# Fitting an Antibody to an Acidic Carrier Domain

A surface crowded with carboxylates poses a chemical problem: a binder that covers them displaces their water and has to offer hydrogen bonds or positive charge in return. This site, on a carrier domain-containing protein from Actinomycetes, mixed such acids with exposed hydrophobic side chains. The binder was an antibody Fv. All structures and binding outcomes described here were computed, not measured.

Target sequence: MPDRASLTAFVTDSLAEFGAEPGLITPDATFEDLEIDSLDLVELGQAVKRRYGIQVRPKDMDGVKTVGEALDVICRTAGI

Starting design: VH: QVQLQESGPGLVKPSETLSLTCTVSGFLVEDYFLHWVRQAPGKGLEWLGVIFLGDSTHYNTPFTSRLTISVDTSKNQFSLKLSSVTAADTAVYYCARQDAGPIEHWGQGTLVTVSS VL: EIVLTQSPDFQSVTPKEKVTITCRASQSVRKKLHWYQQKPDQSPKLLIKHASTLQSGIPSRFSGSGSGTDFTLTINSLEAEDAATYYCQQSTESLWTFGQGTKLEIK

The two are predicted to dock like this:
């Protein structure tokens, strides 16, 4: 099970792989501004599941608007 | 090694159902968005649809009444059924896996001919 | 439905020349635009993702640019092995489409 810092690094790297500008990826950044759509967020959840075994369902990402909110959802799901 | 392989009959009669299976290795079908794309001889690529198990399936508009994409997790396969085929459905059919937006991994393709 | 129109449909090119292929979308696809190469009797191969990101293993003579509706694929010093058909593809949320293709031949 990762700590929050390693999870943040993985999510940041994943968002860059999905086309987000690396220098703009901050907790305050919105997925709209990063050009990350709802399908990308589902893929992010799957990447997290594959890497750490954390069960992030597509519904768990509904309504998530910022990078920080996504990290909060993933951390709550993992109990960290 | 990520691999995708199409299989099924190469010849289908008009009005019948075209049925193909994609067998994959190196990943689980439930973990990815999975696509079918076809290419008529001498023509361009045409997206048919996508499936993600436990969420959504989307079909290209001309195919919504004829196309079914499904997943069999026990066999680690996904499949395509296209009903009421005509000669216009003659094409090479590809299965494919989405990676971080676009399609990074393609099957080798299988030609299906629709002929009497 | 988002229509992608490539230009030109066909181009005969000389090795070492710079080649430019365009893709125009009927409405904005932001940066959700990808480029594929297909050689005869082969599966497509991803070249460029997200308008401008070079796929791992693809030679640096390939580059992509654009955002919104107008996109360009550039081959900066054409090699004989680059003779192929090139497709743009958009991956916005609901329905994917491909451009009609651009065939490059060596002359």
């Amino acid at each position: 099970m990762p700590d929050r810092a390693s999870l943040t690094a993985f999510v940041t790297d994943s968002l860059a792989e999905f086309g987000a500008e690396p220098g703009l990826i901050t907790p305050d950044a919105t997925f709209e501004d990063l050009e990350i759509d709802s399908l990308d967020l589902v893929e992010l959840g799957q990447a997290v599941k594959r890497r750490y075994g954390i069960q992030v369902r597509p519904k768990d990402m509904d309504g998530v608007k910022t990078v920080g909110e996504a990290l909060d959802v993933i951390c709550r799901t993992a109990g960290i | 090694q990520v691999q995708l392989q199409e299989s099924g009959p190469g010849l289908v009669k008009p009005s019948e159902t075209l049925s193909l299976t994609c067998t994959v290795s190196g990943f689980l079908v439930e973990d990815y968005f999975l696509h079918w794309v076809r290419q008529a001889p001498g023509k361009g690529l045409e997206w048919l649809g996508v499936i993600f198990l436990g969420d959504s399936t989307h079909y290209n508009t001309p195919f919504t009444s004829r196309l079914t994409i499904s997943v069999d997790t026990s066999k680690n396969q996904f499949s395509l059924k296209l009903s009421s085929v005509t000669a216009a459905d003659t094409a090479v059919y590809y299965c494919a896996r989405q990676d971080a937006g676009p399609i990074e991994h393609w099957g080798q393709g299988t030609l299906v001919t629709v002929s009497s | 439905e988002i229509v992608l129109t490539q230009s030109p449909d066909f181009q005969s090119v000389t090795p070492k020349e710079k080649v430019t292929i365009t893709c125009r979308a009927s409405q904005s696809v932001r940066k959700k635009l990808h480029w594929y190469q297909q050689k005869p009797d082969q599966s497509p191969k991803l070249l460029i993702k997200h308008a401008s990101t070079l796929q791992s293993g693809i030679p640096s003579r390939f580059s992509g640019s654009g955002s919104g509706t107008d996109f360009t694929l550039t081959i900066n010093s054409l090699e004989a092995e680059d003779a192929a058909t090139y497709y743009c593809q958009q991956s916005t949320e609901s329905l994917w489409t491909f451009g009609q293709g651009t065939k490059l031949e060596i002359k």

Binder residues carry a VH or VL label and are numbered sequentially along each chain; unlabelled residues belong to the target. Each step was compared with the baseline, the best design up to that point.

## Step 1: VH p.Asp31Asn

With VH p.Asp31Asn, the binder was expected to bind far less tightly. In CDR-H1, the aspartate had formed a salt bridge with Lys49 and a backbone hydrogen bond to Arg50. Asparagine has a similar shape but no charge, suggesting that the charge mattered, although the variant could not be placed reliably on the target.

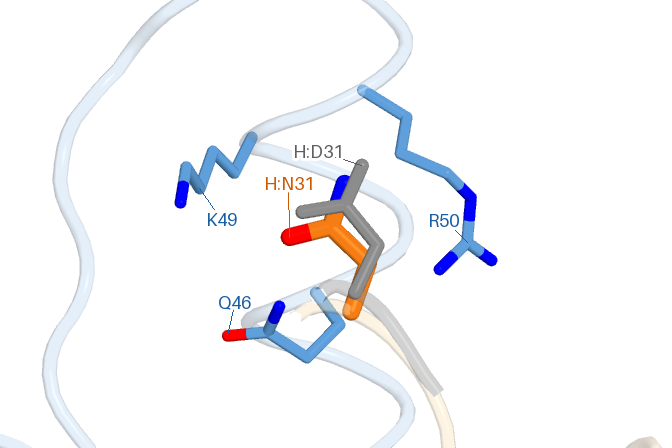
VH p.Asp31Asn laid onto the earlier pose, with the old side chain gray, the new one orange, and target Gln46, Lys49 and Arg50 blue. Each close-up shows one of several predicted models, with close polar atoms joined by dashes; the discussion ignores those that don't recur across predictions.

## Step 2: VH p.Asp99Gly and VL p.His50Arg

When introduced together, VH p.Asp99Gly and VL p.His50Arg were predicted to impair binding severely. VH position 99, in CDR-H3, only grazed Glu43 either way. In CDR-L2, VL His50 had hydrogen-bonded to the backbone of Glu17 and Phe18 while resting against Phe18 and Gly19. Arginine lost the Phe18 bond and Gly19 contact. VH Phe33 and VH Gln98 also released Glu43, though VH Phe52 reached Pro58. Neither swap could be blamed alone.

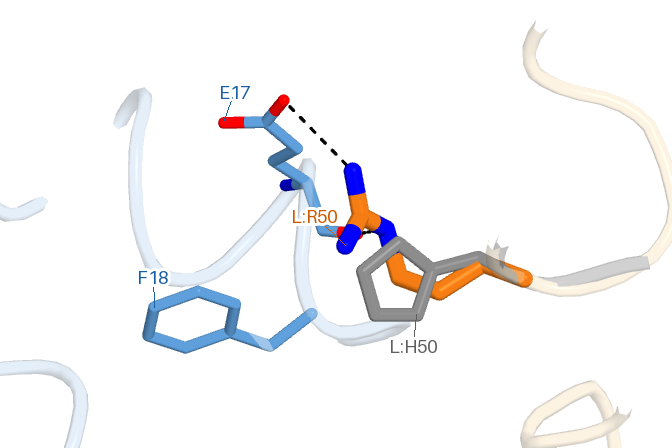
VL p.His50Arg beside Glu17 and Phe18, with the old binder laid onto the new pose.

## Step 3: VL p.Lys32Met

VL p.Lys32Met likely made a far poorer binder than the baseline, according to the prediction. This CDR-L1 lysine had paired with Asp40, leaned on Asp37 and hydrogen-bonded to the Glu35 backbone. No dependable pose emerged, but methionine lacks the ammonium group that presumably suited this acidic patch.

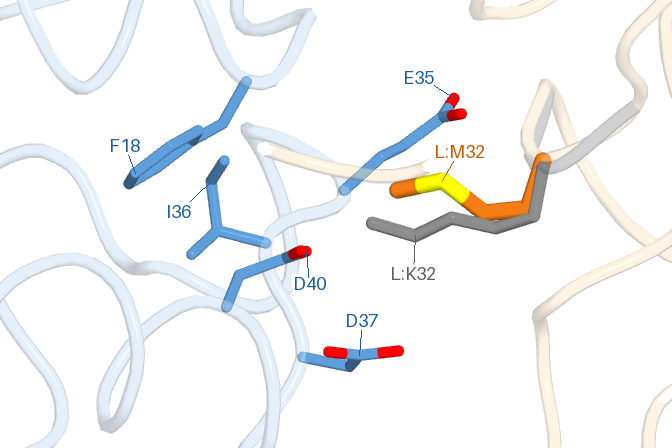
VL p.Lys32Met laid onto the earlier pose, near Glu35, Asp37 and Asp40.

## Step 4: VL p.His50Leu

VL p.His50Leu appeared highly detrimental to predicted binding. A leucine side chain cannot reproduce histidine's hydrogen bonds to the Glu17 and Phe18 backbone. That was a plausible cause, though the variant's placement was too uncertain to reveal new contacts.

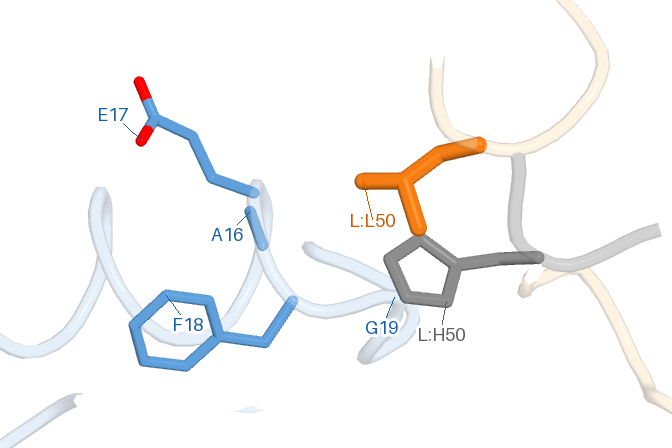
VL p.His50Leu beside Glu17, Phe18 and Gly19.

## Step 5: VH p.Gln98His

With VH p.Gln98His in place, the binder was predicted to underperform the baseline by a wide margin. The CDR-H3 glutamine had nestled against Glu43 and hydrogen-bonded to it. Histidine held no lasting contact, and the salt bridge from VL Arg30 to Glu32 vanished too. The rigid ring probably could not put a donor where the flexible amide had.

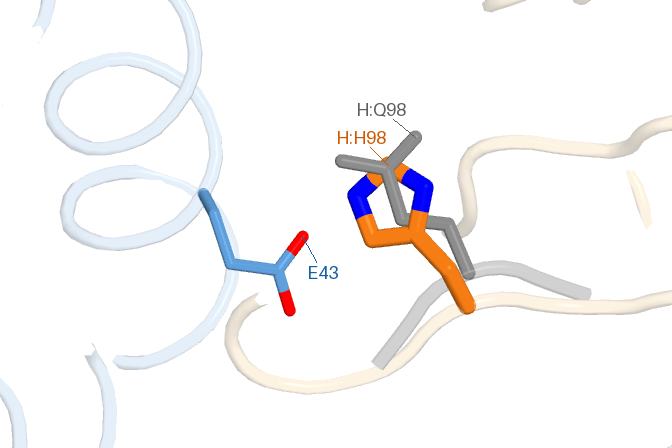
VH p.Gln98His beside Glu43.

## Step 6: VH p.Gly101Phe

Against the baseline, VH p.Gly101Phe was predicted to leave a much poorer binder. This CDR-H3 glycine had bonded to Glu43 through its backbone. The variant gave no trustworthy pose, but a bulky ring may have prevented such a close approach.

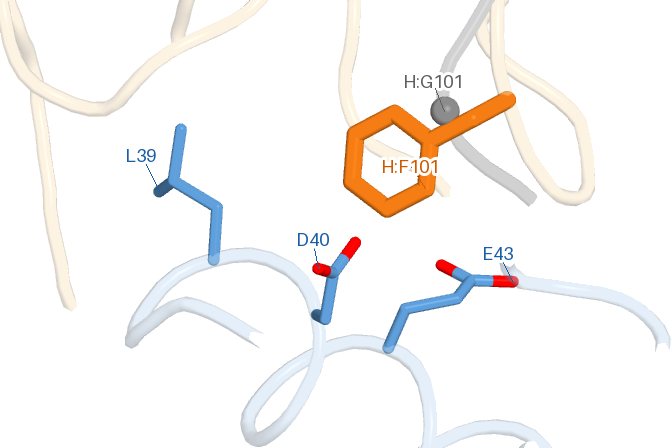
VH p.Gly101Phe near Leu39, Asp40 and Glu43.

## Step 7: VL p.His50Asn

With VL p.His50Asn, the binder was expected to bind much less tightly. Asparagine kept the Glu17 backbone bond but gave up Phe18 and Gly19. Although VL Lys32 picked up the Phe18 backbone, bonds from VH Ala100 to Glu43, VL Arg30 to Glu32 and VL Lys31 to Glu35 disappeared. Histidine seemed to combine hydrogen bonding and flat packing in a way that arginine, leucine and asparagine did not. The starting design remained the baseline.

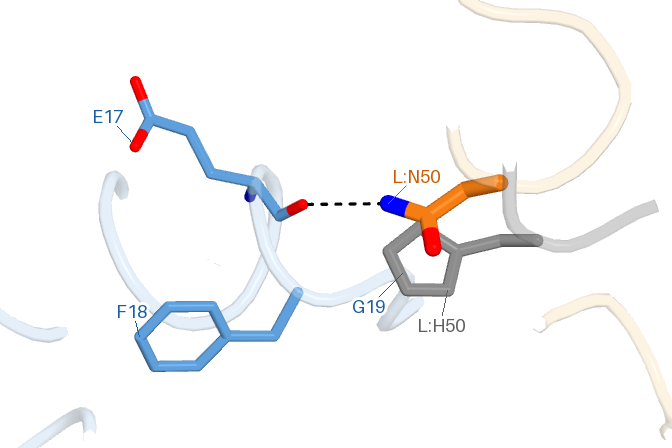
VL p.His50Asn beside Glu17, Phe18 and Gly19.

## Step 8: VH p.Pro102Ala

When introduced into this binder, VH p.Pro102Ala improved predicted binding and was carried forward. Neither residue steadily touched the target, so contacts did not explain the gain. Removing proline's backbone constraint may have let CDR-H3 settle more comfortably around Glu43.

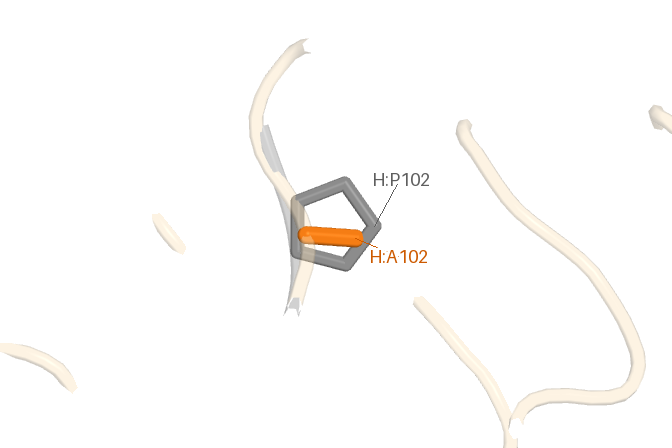
VH p.Pro102Ala, with no target residue close enough to draw.

## Step 9: VH p.Glu30Thr and VH p.Phe33Tyr

VH p.Glu30Thr and VH p.Phe33Tyr likely left modelled binding on par with the baseline, and were not kept. In CDR-H1, threonine skimmed Gln46 just as glutamate had. Tyrosine preserved phenylalanine's packing against Val42 and Glu43 and added Leu39, suggesting that either aromatic ring could serve.

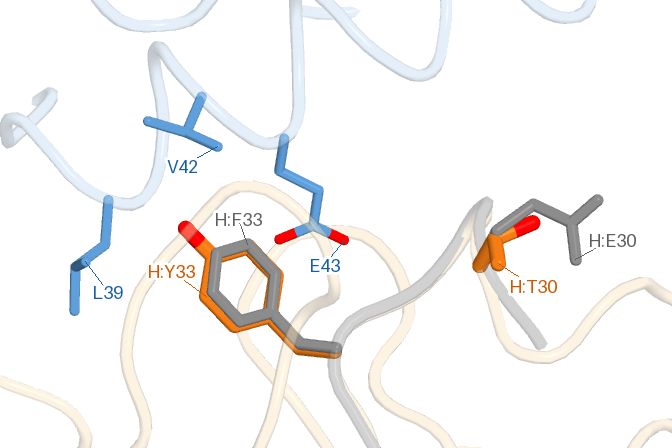
VH p.Phe33Tyr and VH p.Glu30Thr, with Leu39, Val42 and Glu43.

## Step 10: VL p.Lys49Val and VL p.Ser94Thr

Together, VL p.Lys49Val and VL p.Ser94Thr appeared strongly detrimental to computed binding and were dropped. In this baseline, the framework lysine only brushed Glu17, and the CDR-L3 serine only brushed Leu39. Neither replacement held a contact, and VH Gln98 stopped packing against Glu43. Losing positive charge near an acid may have hurt, but such faint contacts explained the large drop poorly.

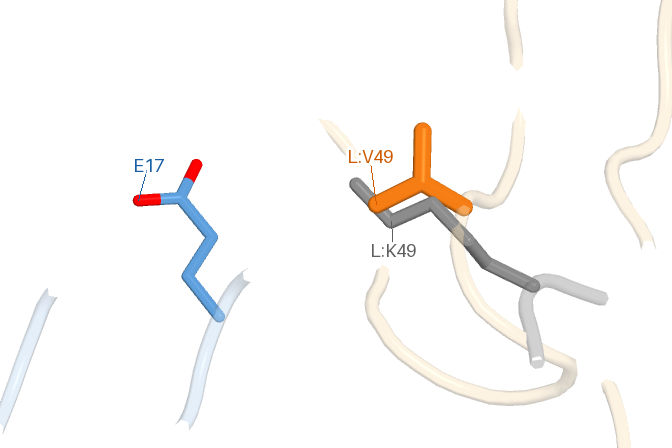
VL p.Lys49Val beside Glu17.

## Step 11: VH p.Asp99Tyr

With VH p.Asp99Tyr in place, the binder roughly matched the baseline in the predictions. Aspartate had scarcely reached Glu43, whereas tyrosine hydrogen-bonded to Glu17 and lay against Glu17 and Phe18. However, VH Ala100 lost its packing with Glu17, as did VL Lys32 with Asp37. Gains and losses perhaps cancelled, and aspartate stayed.

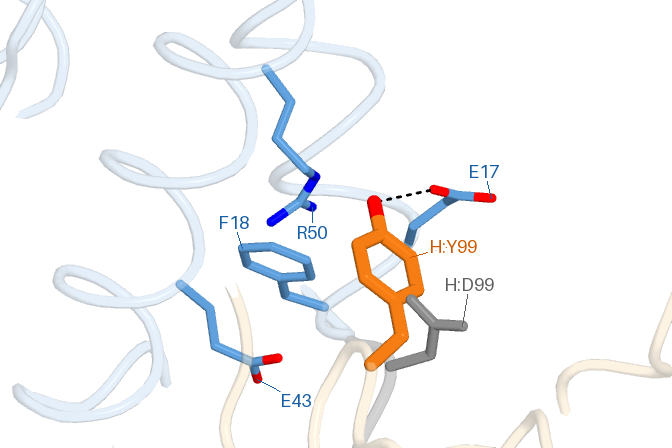
VH p.Asp99Tyr among Glu17, Phe18, Glu43 and Arg50.

## Step 12: VH p.Glu104Lys and VL p.Glu93Gly

Against the baseline, VH p.Glu104Lys and VL p.Glu93Gly were predicted to give a better binder, and both were kept. VH position 104, in CDR-H3, had no stable target contact before or after. VL position 93, in CDR-L3, stayed at the fringe of Asp37 and Leu39, while VL Lys49 gained a hydrogen bond to the Glu17 backbone. Removing two carboxylates and adding a lysine plausibly eased repulsion from the acidic surface, though neither swap was tested alone.

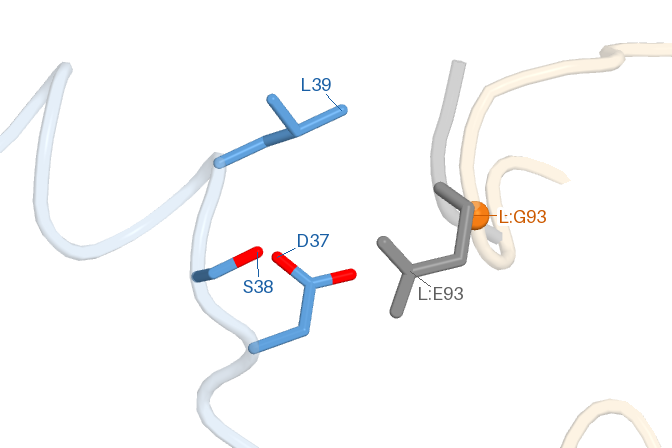
VL p.Glu93Gly near Asp37, Ser38 and Leu39.

## Step 13: VH p.Tyr32Asp and VL p.Lys49Tyr

With VH p.Tyr32Asp and VL p.Lys49Tyr, the binder was expected to bind about as tightly, so the baseline stood. In CDR-H1, hydrogen bonding and packing with Arg50 became a salt bridge. VL position 49 made roughly the opposite trade at Glu17, exchanging a salt bridge and backbone bond for tyrosine's hydrogen bond and packing. Contacts elsewhere, including those of CDR-H2, also shifted. These changes may have offset one another.

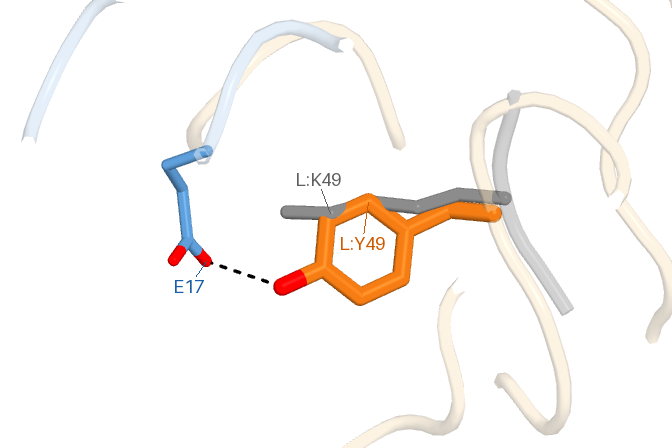
VL p.Lys49Tyr beside Glu17.

## Step 14: VH p.His58Phe

Once introduced, VH p.His58Phe improved modelled binding and joined the baseline. The CDR-H2 histidine had made no persistent contact, but phenylalanine settled against Leu39. VH Phe52 moved from Gln46 to Leu39, VH Leu53 met Val42 and VH Phe33 reached Gln46, while VH Asp55 left Pro58. The nonpolar ring probably helped cover the target's exposed hydrophobic patch.

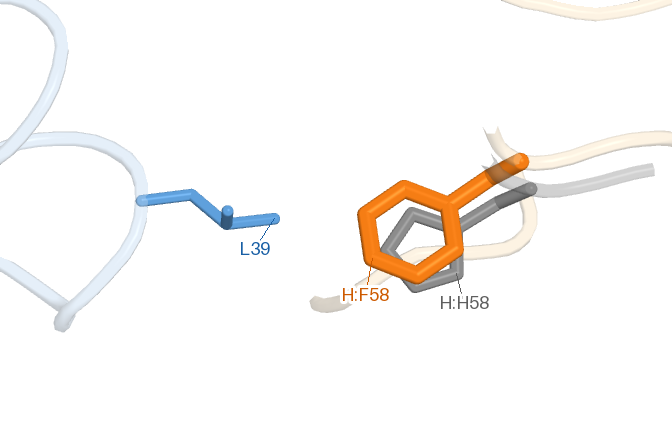
VH p.His58Phe beside Leu39.

## Step 15: VH p.Phe58Leu

VH p.Phe58Leu likely left the binder level with the baseline in predicted affinity, and phenylalanine stayed. Leucine met Leu39 only lightly, but VH Phe33 gained packing there, perhaps compensating. Hydrophobic character seemed to matter more than the ring itself.

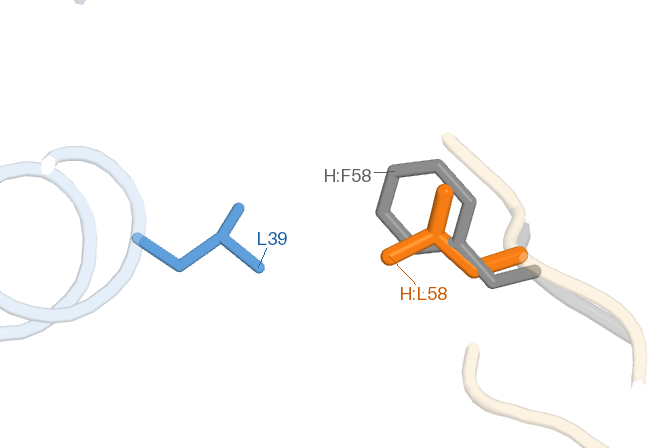
VH p.Phe58Leu beside Leu39.

## What this target wants

The best design came from step 14 and carried VH p.His58Phe, VH p.Pro102Ala, VH p.Glu104Lys and VL p.Glu93Gly. It was predicted to bind far better than the start, with a confidently modelled interface.

Final design: VH: QVQLQESGPGLVKPSETLSLTCTVSGFLVEDYFLHWVRQAPGKGLEWLGVIFLGDSTFYNTPFTSRLTISVDTSKNQFSLKLSSVTAADTAVYYCARQDAGAIKHWGQGTLVTVSS VL: EIVLTQSPDFQSVTPKEKVTITCRASQSVRKKLHWYQQKPDQSPKLLIKHASTLQSGIPSRFSGSGSGTDFTLTINSLEAEDAATYYCQQSTGSLWTFGQGTKLEIK

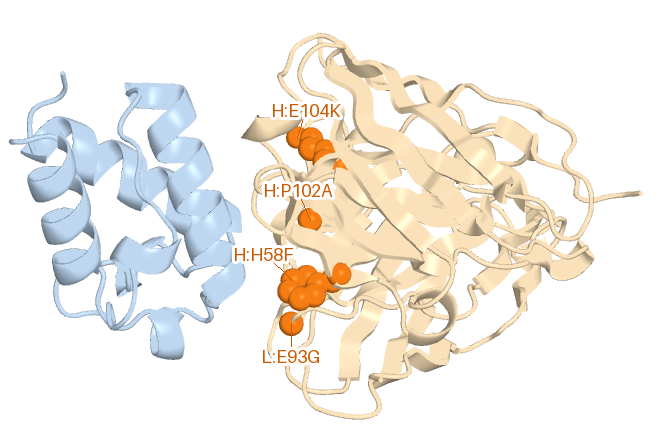
The final complex, with the target pale blue, the binder pale orange and side chains that differ from the start as orange spheres.

The predictions favored hydrogen-bond donors and positive charge facing the acids: VL Lys32 at Asp37 and Asp40, VL Arg30 at Glu32, and VH Gln98 with the backbones of VH Ala100 and VH Gly101 at Glu43. Around Glu17 and Phe18, they favored histidine at VL position 50 and, less certainly, a long hydrogen-bonding side chain at VL position 49.

Over Leu39 and Val42, they favored hydrophobic cover from VH positions 33, 52, 53 and 58. Away from direct contact, alanine was preferred to proline at VH position 102.

Shedding peripheral acids helped in the models, but local partners mattered: neutralizing VH Asp31, beside the target's basic Lys49 and Arg50, was costly. The predictions also argued against neutralizing VL Lys32, replacing VL His50 or VH Gln98, and putting a bulky side chain in place of VH Gly101.